The target was an aminoacyl-tRNA hydrolase from Spartinivicinus.

Target sequence: MDSPKAYFVIRSDLELNSAKLAVQIGHGTDLIWQHQITDQASFNSWLDPKQGDRRKIVLEVKSLEKLTHLKEKLVNNGFYCYDIVDSGYNFVEANTQTGIVIFPTAVNNNTIKRLRVYK

Starting nanobody, numbered sequentially along the chain: QVQLQESGGGLVQPGGSLRLSCAASGLTSGIAAMSWYRQAPGKERELVATTFVLSGSTQYADSVKGRFTISRDNAKNTVSLQMNSLKPEDTAVYYCNLLIVRGNKYYNYWGQGTQVTVSS

Folding the sequences together gives this model.
Amino acid sequence: MDSPKAYFVIRSDLELNSAKLAVQIGHGTDLIWQHQITDQASFNSWLDPKQGDRRKIVLEVKSLEKLTHLKEKLVNNGFYCYDIVDSGYNFVEANTQTGIVIFPTAVNNNTIKRLRVYK
Amino acid sequence: QVQLQESGGGLVQPGGSLRLSCAASGLTSGIAAMSWYRQAPGKERELVATTFVLSGSTQYADSVKGRFTISRDNAKNTVSLQMNSLKPEDTAVYYCNLLIVRGNKYYNYWGQGTQVTVSS
């Protein structure tokens, strides 16, 4: 059986340094836990060291517009996506959407596969 | 909104079978899980079976494992519960439930219920 993974799609146009990127992954991980009822079986499999082992993949898109289009496409294909929004004391604007997290899944999808790995 | 219509309940002898069906209509985008619950008189509502849309996984209460099978038809937004080897303790009102995820929120929708009675 394929192992479930959590996919994070982060805006590369924000040029986040490593510390800020790590915080976004933390926010997205919080969202997965907050929304575990979405698919309790997939969530439990993702956490299990013998299966998903909390595996995370970090991908990028070039803009908020591309992120929004991607989210719509993924939701229409049956994926559950949650918005990563950062209050951003060190960012240009408060409440900046920095990315999305795709709820843990073992499902293969060409749209996700074609995304570039973050930096 | 979402509307749920259950069917298939009735009176059956111990050892018999019934098939419950629940059809969802209306704004059904974002369904994450489809479940059956049951409530016997004087008891709390309990989960019987769940199927998850994304993973395709199913979960069952221990009391029904091996006897009940949940299945889903995506084309018709229908979830069914095949109940075999029925026992008197399975007597309850059975409710369909949909978990819908929109944005960062969840919504639960319930049917009106269908009576299952297992008696000699």

All structures and effects on binding described here were computed, not measured.

Round 1 made the substitution N104Q in the binder's CDR3, and predicted association was disfavored relative to the starting design, which remained the template. N104 had rested against target Y82, whereas the glutamine variant could not be placed reliably. Glutamine keeps the amide but adds a methylene, so reach may have been the problem.

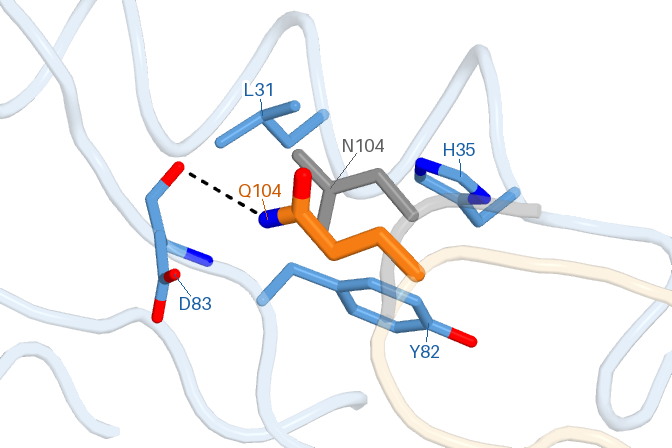
N104Q with target L31, H35, Y82 and D83, showing the old side chain in gray, the new in orange and the target's in blue. Only one of the repeated predictions is pictured each time, with dashes for its possible hydrogen bonds; the description keeps to bonds found in a majority of the models.

Round 2, S55I in CDR2, was classed by the prediction as strongly affinity-reducing. S55 had hydrogen-bonded to target D39 through both its backbone and its side chain, and the variant had no dependable binding mode. Isoleucine probably suffered for offering a branched hydrocarbon to a carboxylate.

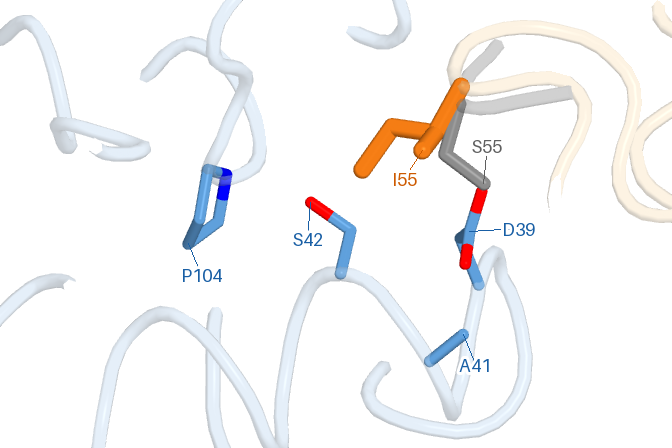
S55I overlaid on the template's pose, with target D39, A41, S42 and P104.

Round 3 changed the same position by S55Y, and modelled binding was impaired. The resulting complex was uncertain. Tyrosine has a hydroxyl, but presumably held it too far out to reproduce serine's bond to target D39.

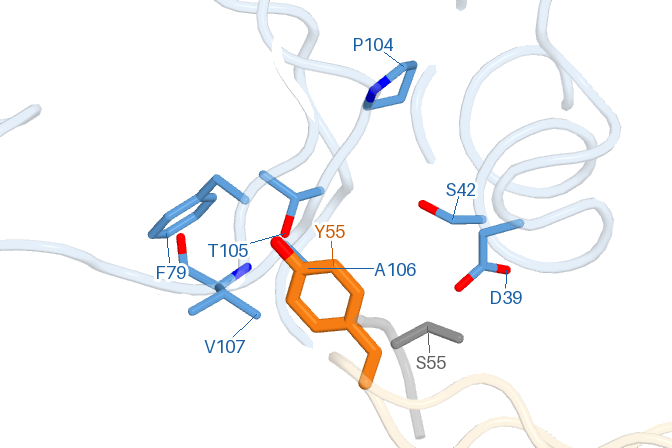
S55Y overlaid on the template's pose, with target D39, S42, F79 and T105.

Round 4 tried F52L in CDR2, which was expected to bind far less well than the template. F52 had lain across target D39, Q40 and A41. No trustworthy structure emerged with leucine, which may have lacked the broad, flat face needed to cover that stretch.

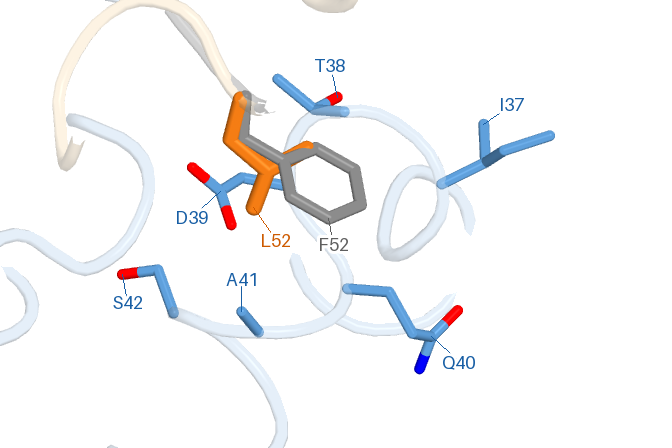
F52L overlaid on the template's pose, with target I37 through S42.

With L54R in round 5, predicted association was less favorable than the template's. This CDR2 leucine had touched target loop residues Y80 and T105. Arginine's contacts stayed unresolved, but a long, charged side chain plausibly suited that nonpolar packing poorly.

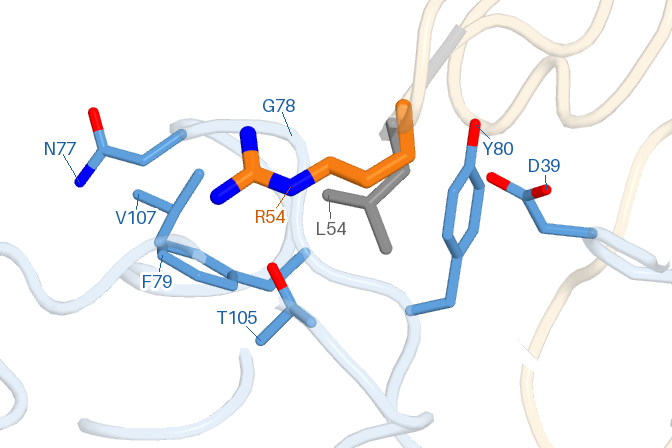
L54R with target D39, F79, Y80, T105 and V107.

Round 6, I31F in CDR1, was computed to be affinity-reducing. I31 had engaged target Y80 through a backbone hydrogen bond, which a bigger side chain would not directly improve. The ring may have crowded the loop, though the variant's placement was too doubtful to tell.

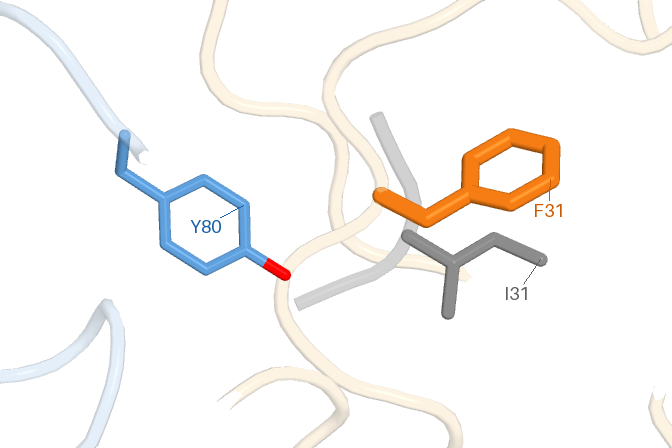
I31F with target Y80.

Round 7 changed the binder by I31A, and a large enhancement of predicted binding followed. A31 kept the backbone bond to target Y80. Elsewhere, binder L54 gained contact with target V107, while binder S55 lost its backbone bond to target D39. Trimming the side chain may have let the loops settle better, although these shifts did not clearly explain so large a gain. The I31A design became the template.

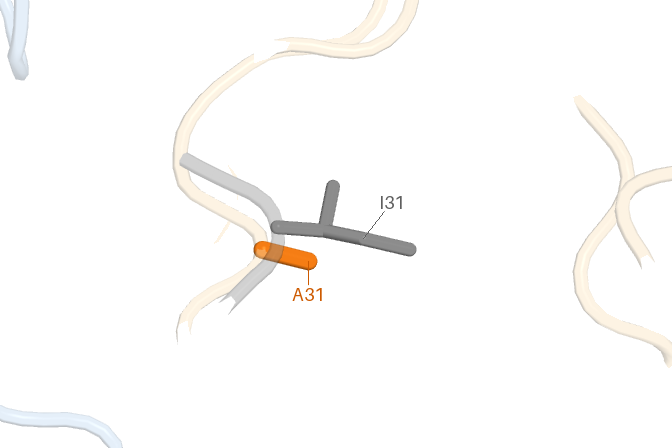
I31A, with no target residue near enough to draw.

Round 8 added V53A in CDR2, which was predicted to come out about level with the new template. Both side chains only grazed target Y80. Binder L54 traded target F79 and V107 for D39, F103 and T105, and binder A31 lost its backbone bond to Y80. Those changes may have cancelled out, and V53 was retained.

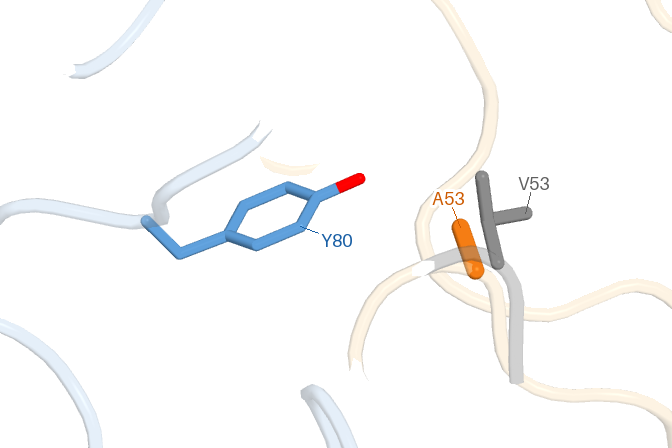
V53A with target Y80.

For the binder carrying F52V in round 9, modelled association was heavily disfavored. The ring's packing against target D39, Q40 and A41 gave way to an ill-defined complex. Valine, shorter even than leucine, probably could not span those residues.

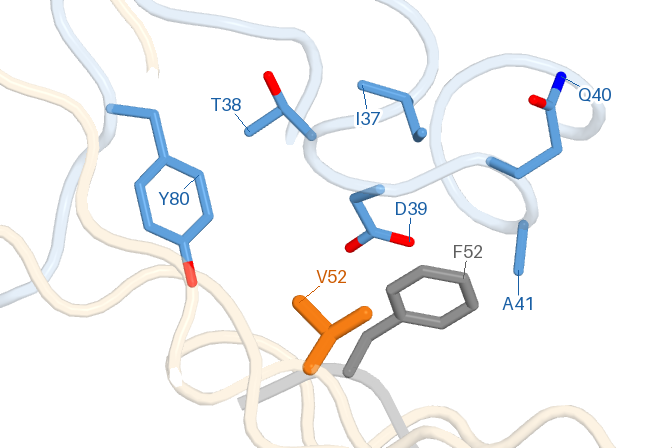
F52V with target I37 through A41, and Y80.

Round 10 tested F52K, and the prediction was a sharp loss of affinity. Lysine could in principle pair with target D39, which the ring had touched, but no credible arrangement appeared. Any charge attraction seemingly failed to repay the loss of aromatic packing.

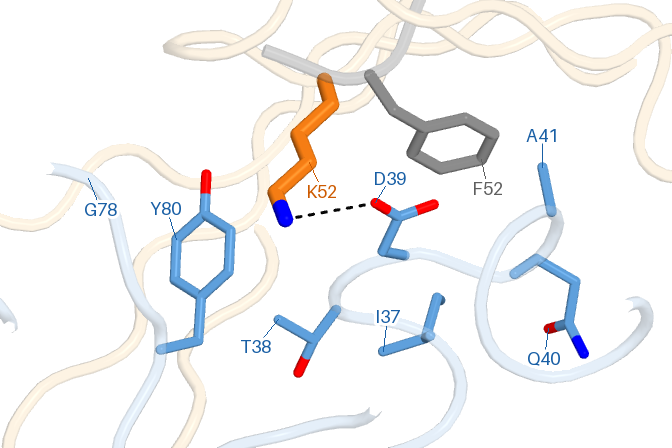
F52K with target I37 through A41, G78 and Y80.

Round 11 introduced F52H, and computed binding was severely impaired. Histidine still leaned on target D39 and formed a hydrogen bond to the backbone of target T38, while binder S57 gained one to D39. However, the contacts with target Q40 and A41 disappeared. This suggested that covering the whole patch mattered more than adding polar bonds, which must compete with water.

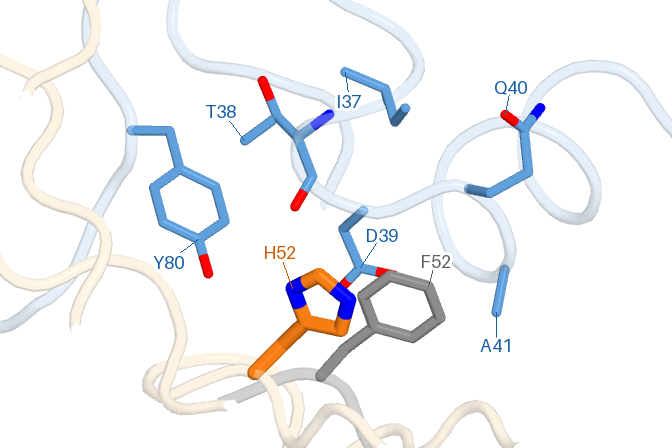
F52H with target I37 through A41, and Y80.

Round 12 tried L99P in CDR3, which was expected to fall far behind the template. L99 had made a hydrophobic contact with target I37, and the variant found no convincing fit. Proline has less reach and no backbone NH, so it could have cost both that contact and the shape of the loop's base.

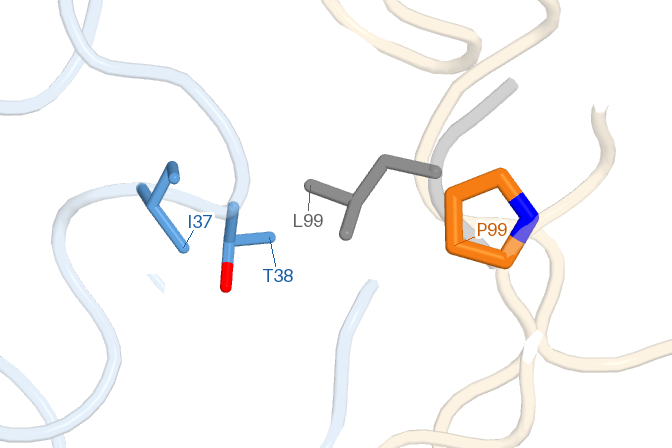
L99P with target I37 and T38.

With G30P in round 13, predicted association was much less favorable. This CDR1 glycine had only brushed target Y80, so lost contact hardly explained the result, and the new geometry was unreliable. The loop may have needed backbone angles that glycine allows and proline forbids.

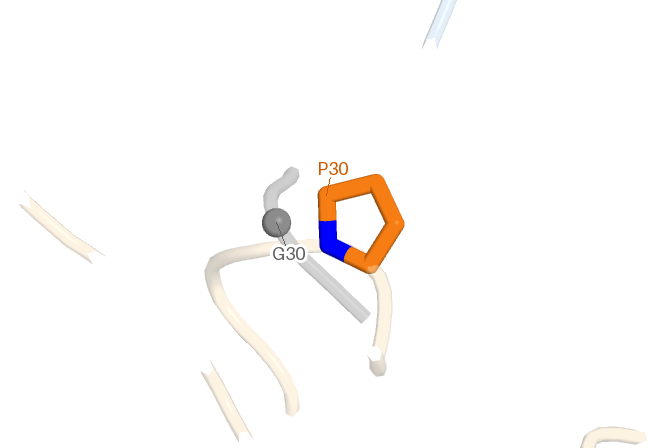
G30P, with no target residue within drawing range.

Round 14, A32R in CDR1, was modelled as strongly affinity-reducing. The alanine had nestled against target T38 and Y80. With arginine the binder's position was unclear, but a space suited to a methyl likely had no room for a long, charged chain.

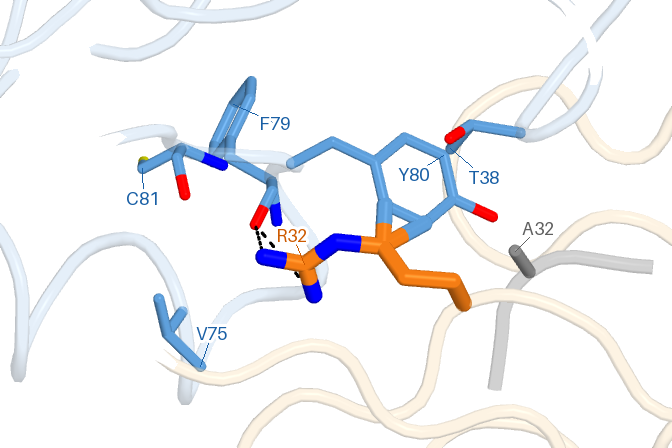
A32R with target T38, V75, F79, Y80 and C81.

Round 15 changed the binder by F52S, and predicted binding dropped steeply. No well-defined contacts replaced those with target D39, Q40 and A41. A small hydroxyl was apparently no substitute for the ring's surface, in keeping with the other replacements here.

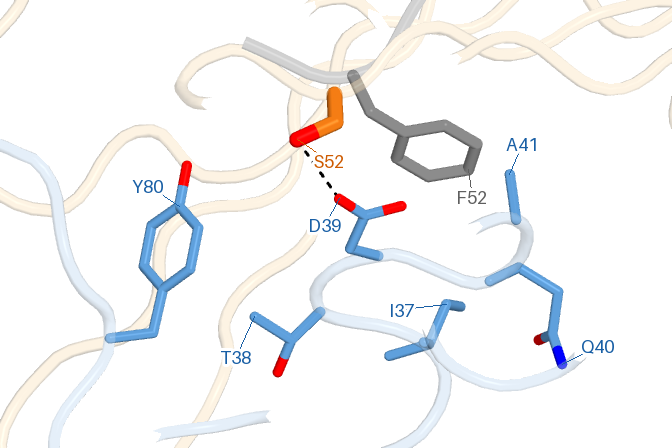
F52S with target I37 through A41, and Y80.

Round 16 tried Y106M in CDR3, which was expected to come out far ahead of the template. Y106 had hydrogen-bonded to the backbone of target Q34 and touched I37. Methionine gave up that bond but lay against both H35 and I37, and binder V101 gained contact with target Y80. A flexible, nonpolar chain may have fitted this helical surface better than a rigid ring. Y106M joined I31A in the template.

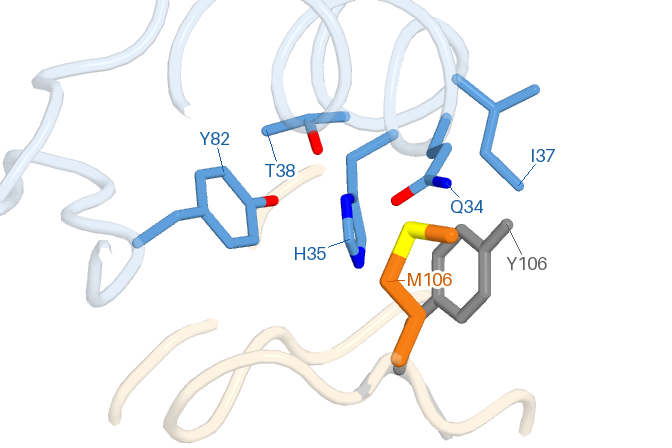
Y106M with target Q34, H35, I37, T38 and Y82.

For the binder carrying L54V in round 17, computed association was strongly disfavored. In this template, L54 reached target G78, F79, Y80 and V107, while the valine variant could not be positioned with any certainty. Valine is also hydrophobic, so its shorter reach or its branching near the backbone was the likelier cause. L54 stayed.

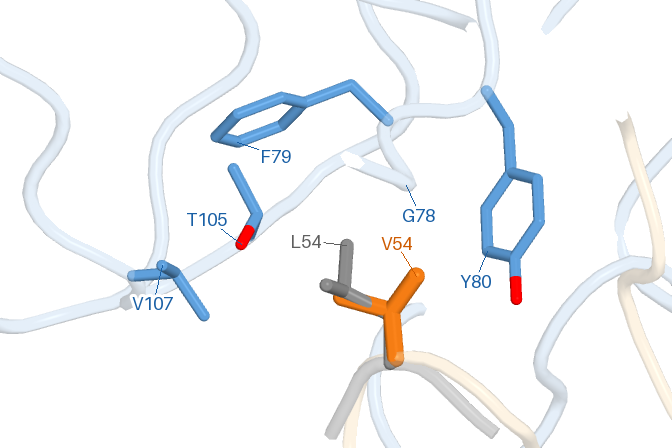
L54V with target G78, F79, Y80, T105 and V107.

The best design carried I31A and Y106M. Its interface was modelled with confidence, and it was predicted to bind far better than the starting nanobody.

Final sequence: QVQLQESGGGLVQPGGSLRLSCAASGLTSGAAAMSWYRQAPGKERELVATTFVLSGSTQYADSVKGRFTISRDNAKNTVSLQMNSLKPEDTAVYYCNLLIVRGNKMYNYWGQGTQVTVSS

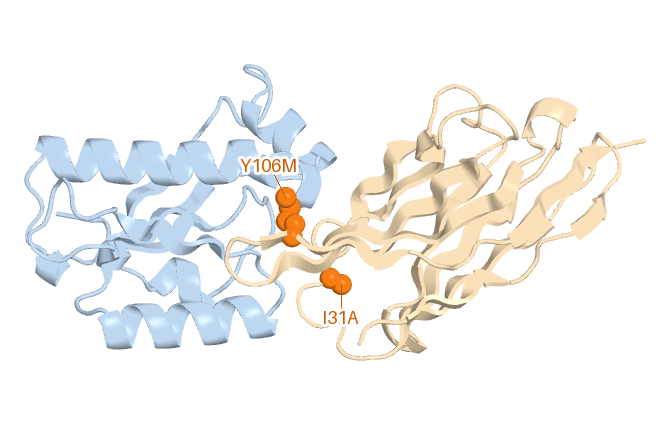
The whole final complex, with the target in pale blue, the binder in pale orange and the I31A and Y106M side chains as orange spheres.

The predictions favored a binder that surrounded target Y80 and covered the stretch from H35 to A41 with closely fitting side chains. In CDR2, that meant the flat ring of F52 over target D39 to A41, the hydrophobic reach of L54 toward target G78 to Y80 and V107, and the small hydroxyl of S55 beside target D39. In CDR1 they favored small residues: G30, A31 with its backbone bonded to target Y80, and A32 against target T38 and Y80.

In CDR3 they favored nonpolar L99 and M106 on target I37, with M106 also meeting H35. Binder V101 touched target T38, Y80 and Y82 but was never varied. The shorter amide was preferred at binder N104, which in the final model lay against target Y82 and D83 and hydrogen-bonded to H35 and the D83 backbone.

On the binder, the predictions argued against bulk at 31, 32 and 55, proline at 30 and 99, arginine or valine at 54, and every replacement tried for F52. Hydrogen bonds alone were a poor guide: F52H added them while losing packing and fared far worse, whereas Y106M gave one up, gained packing and fared far better.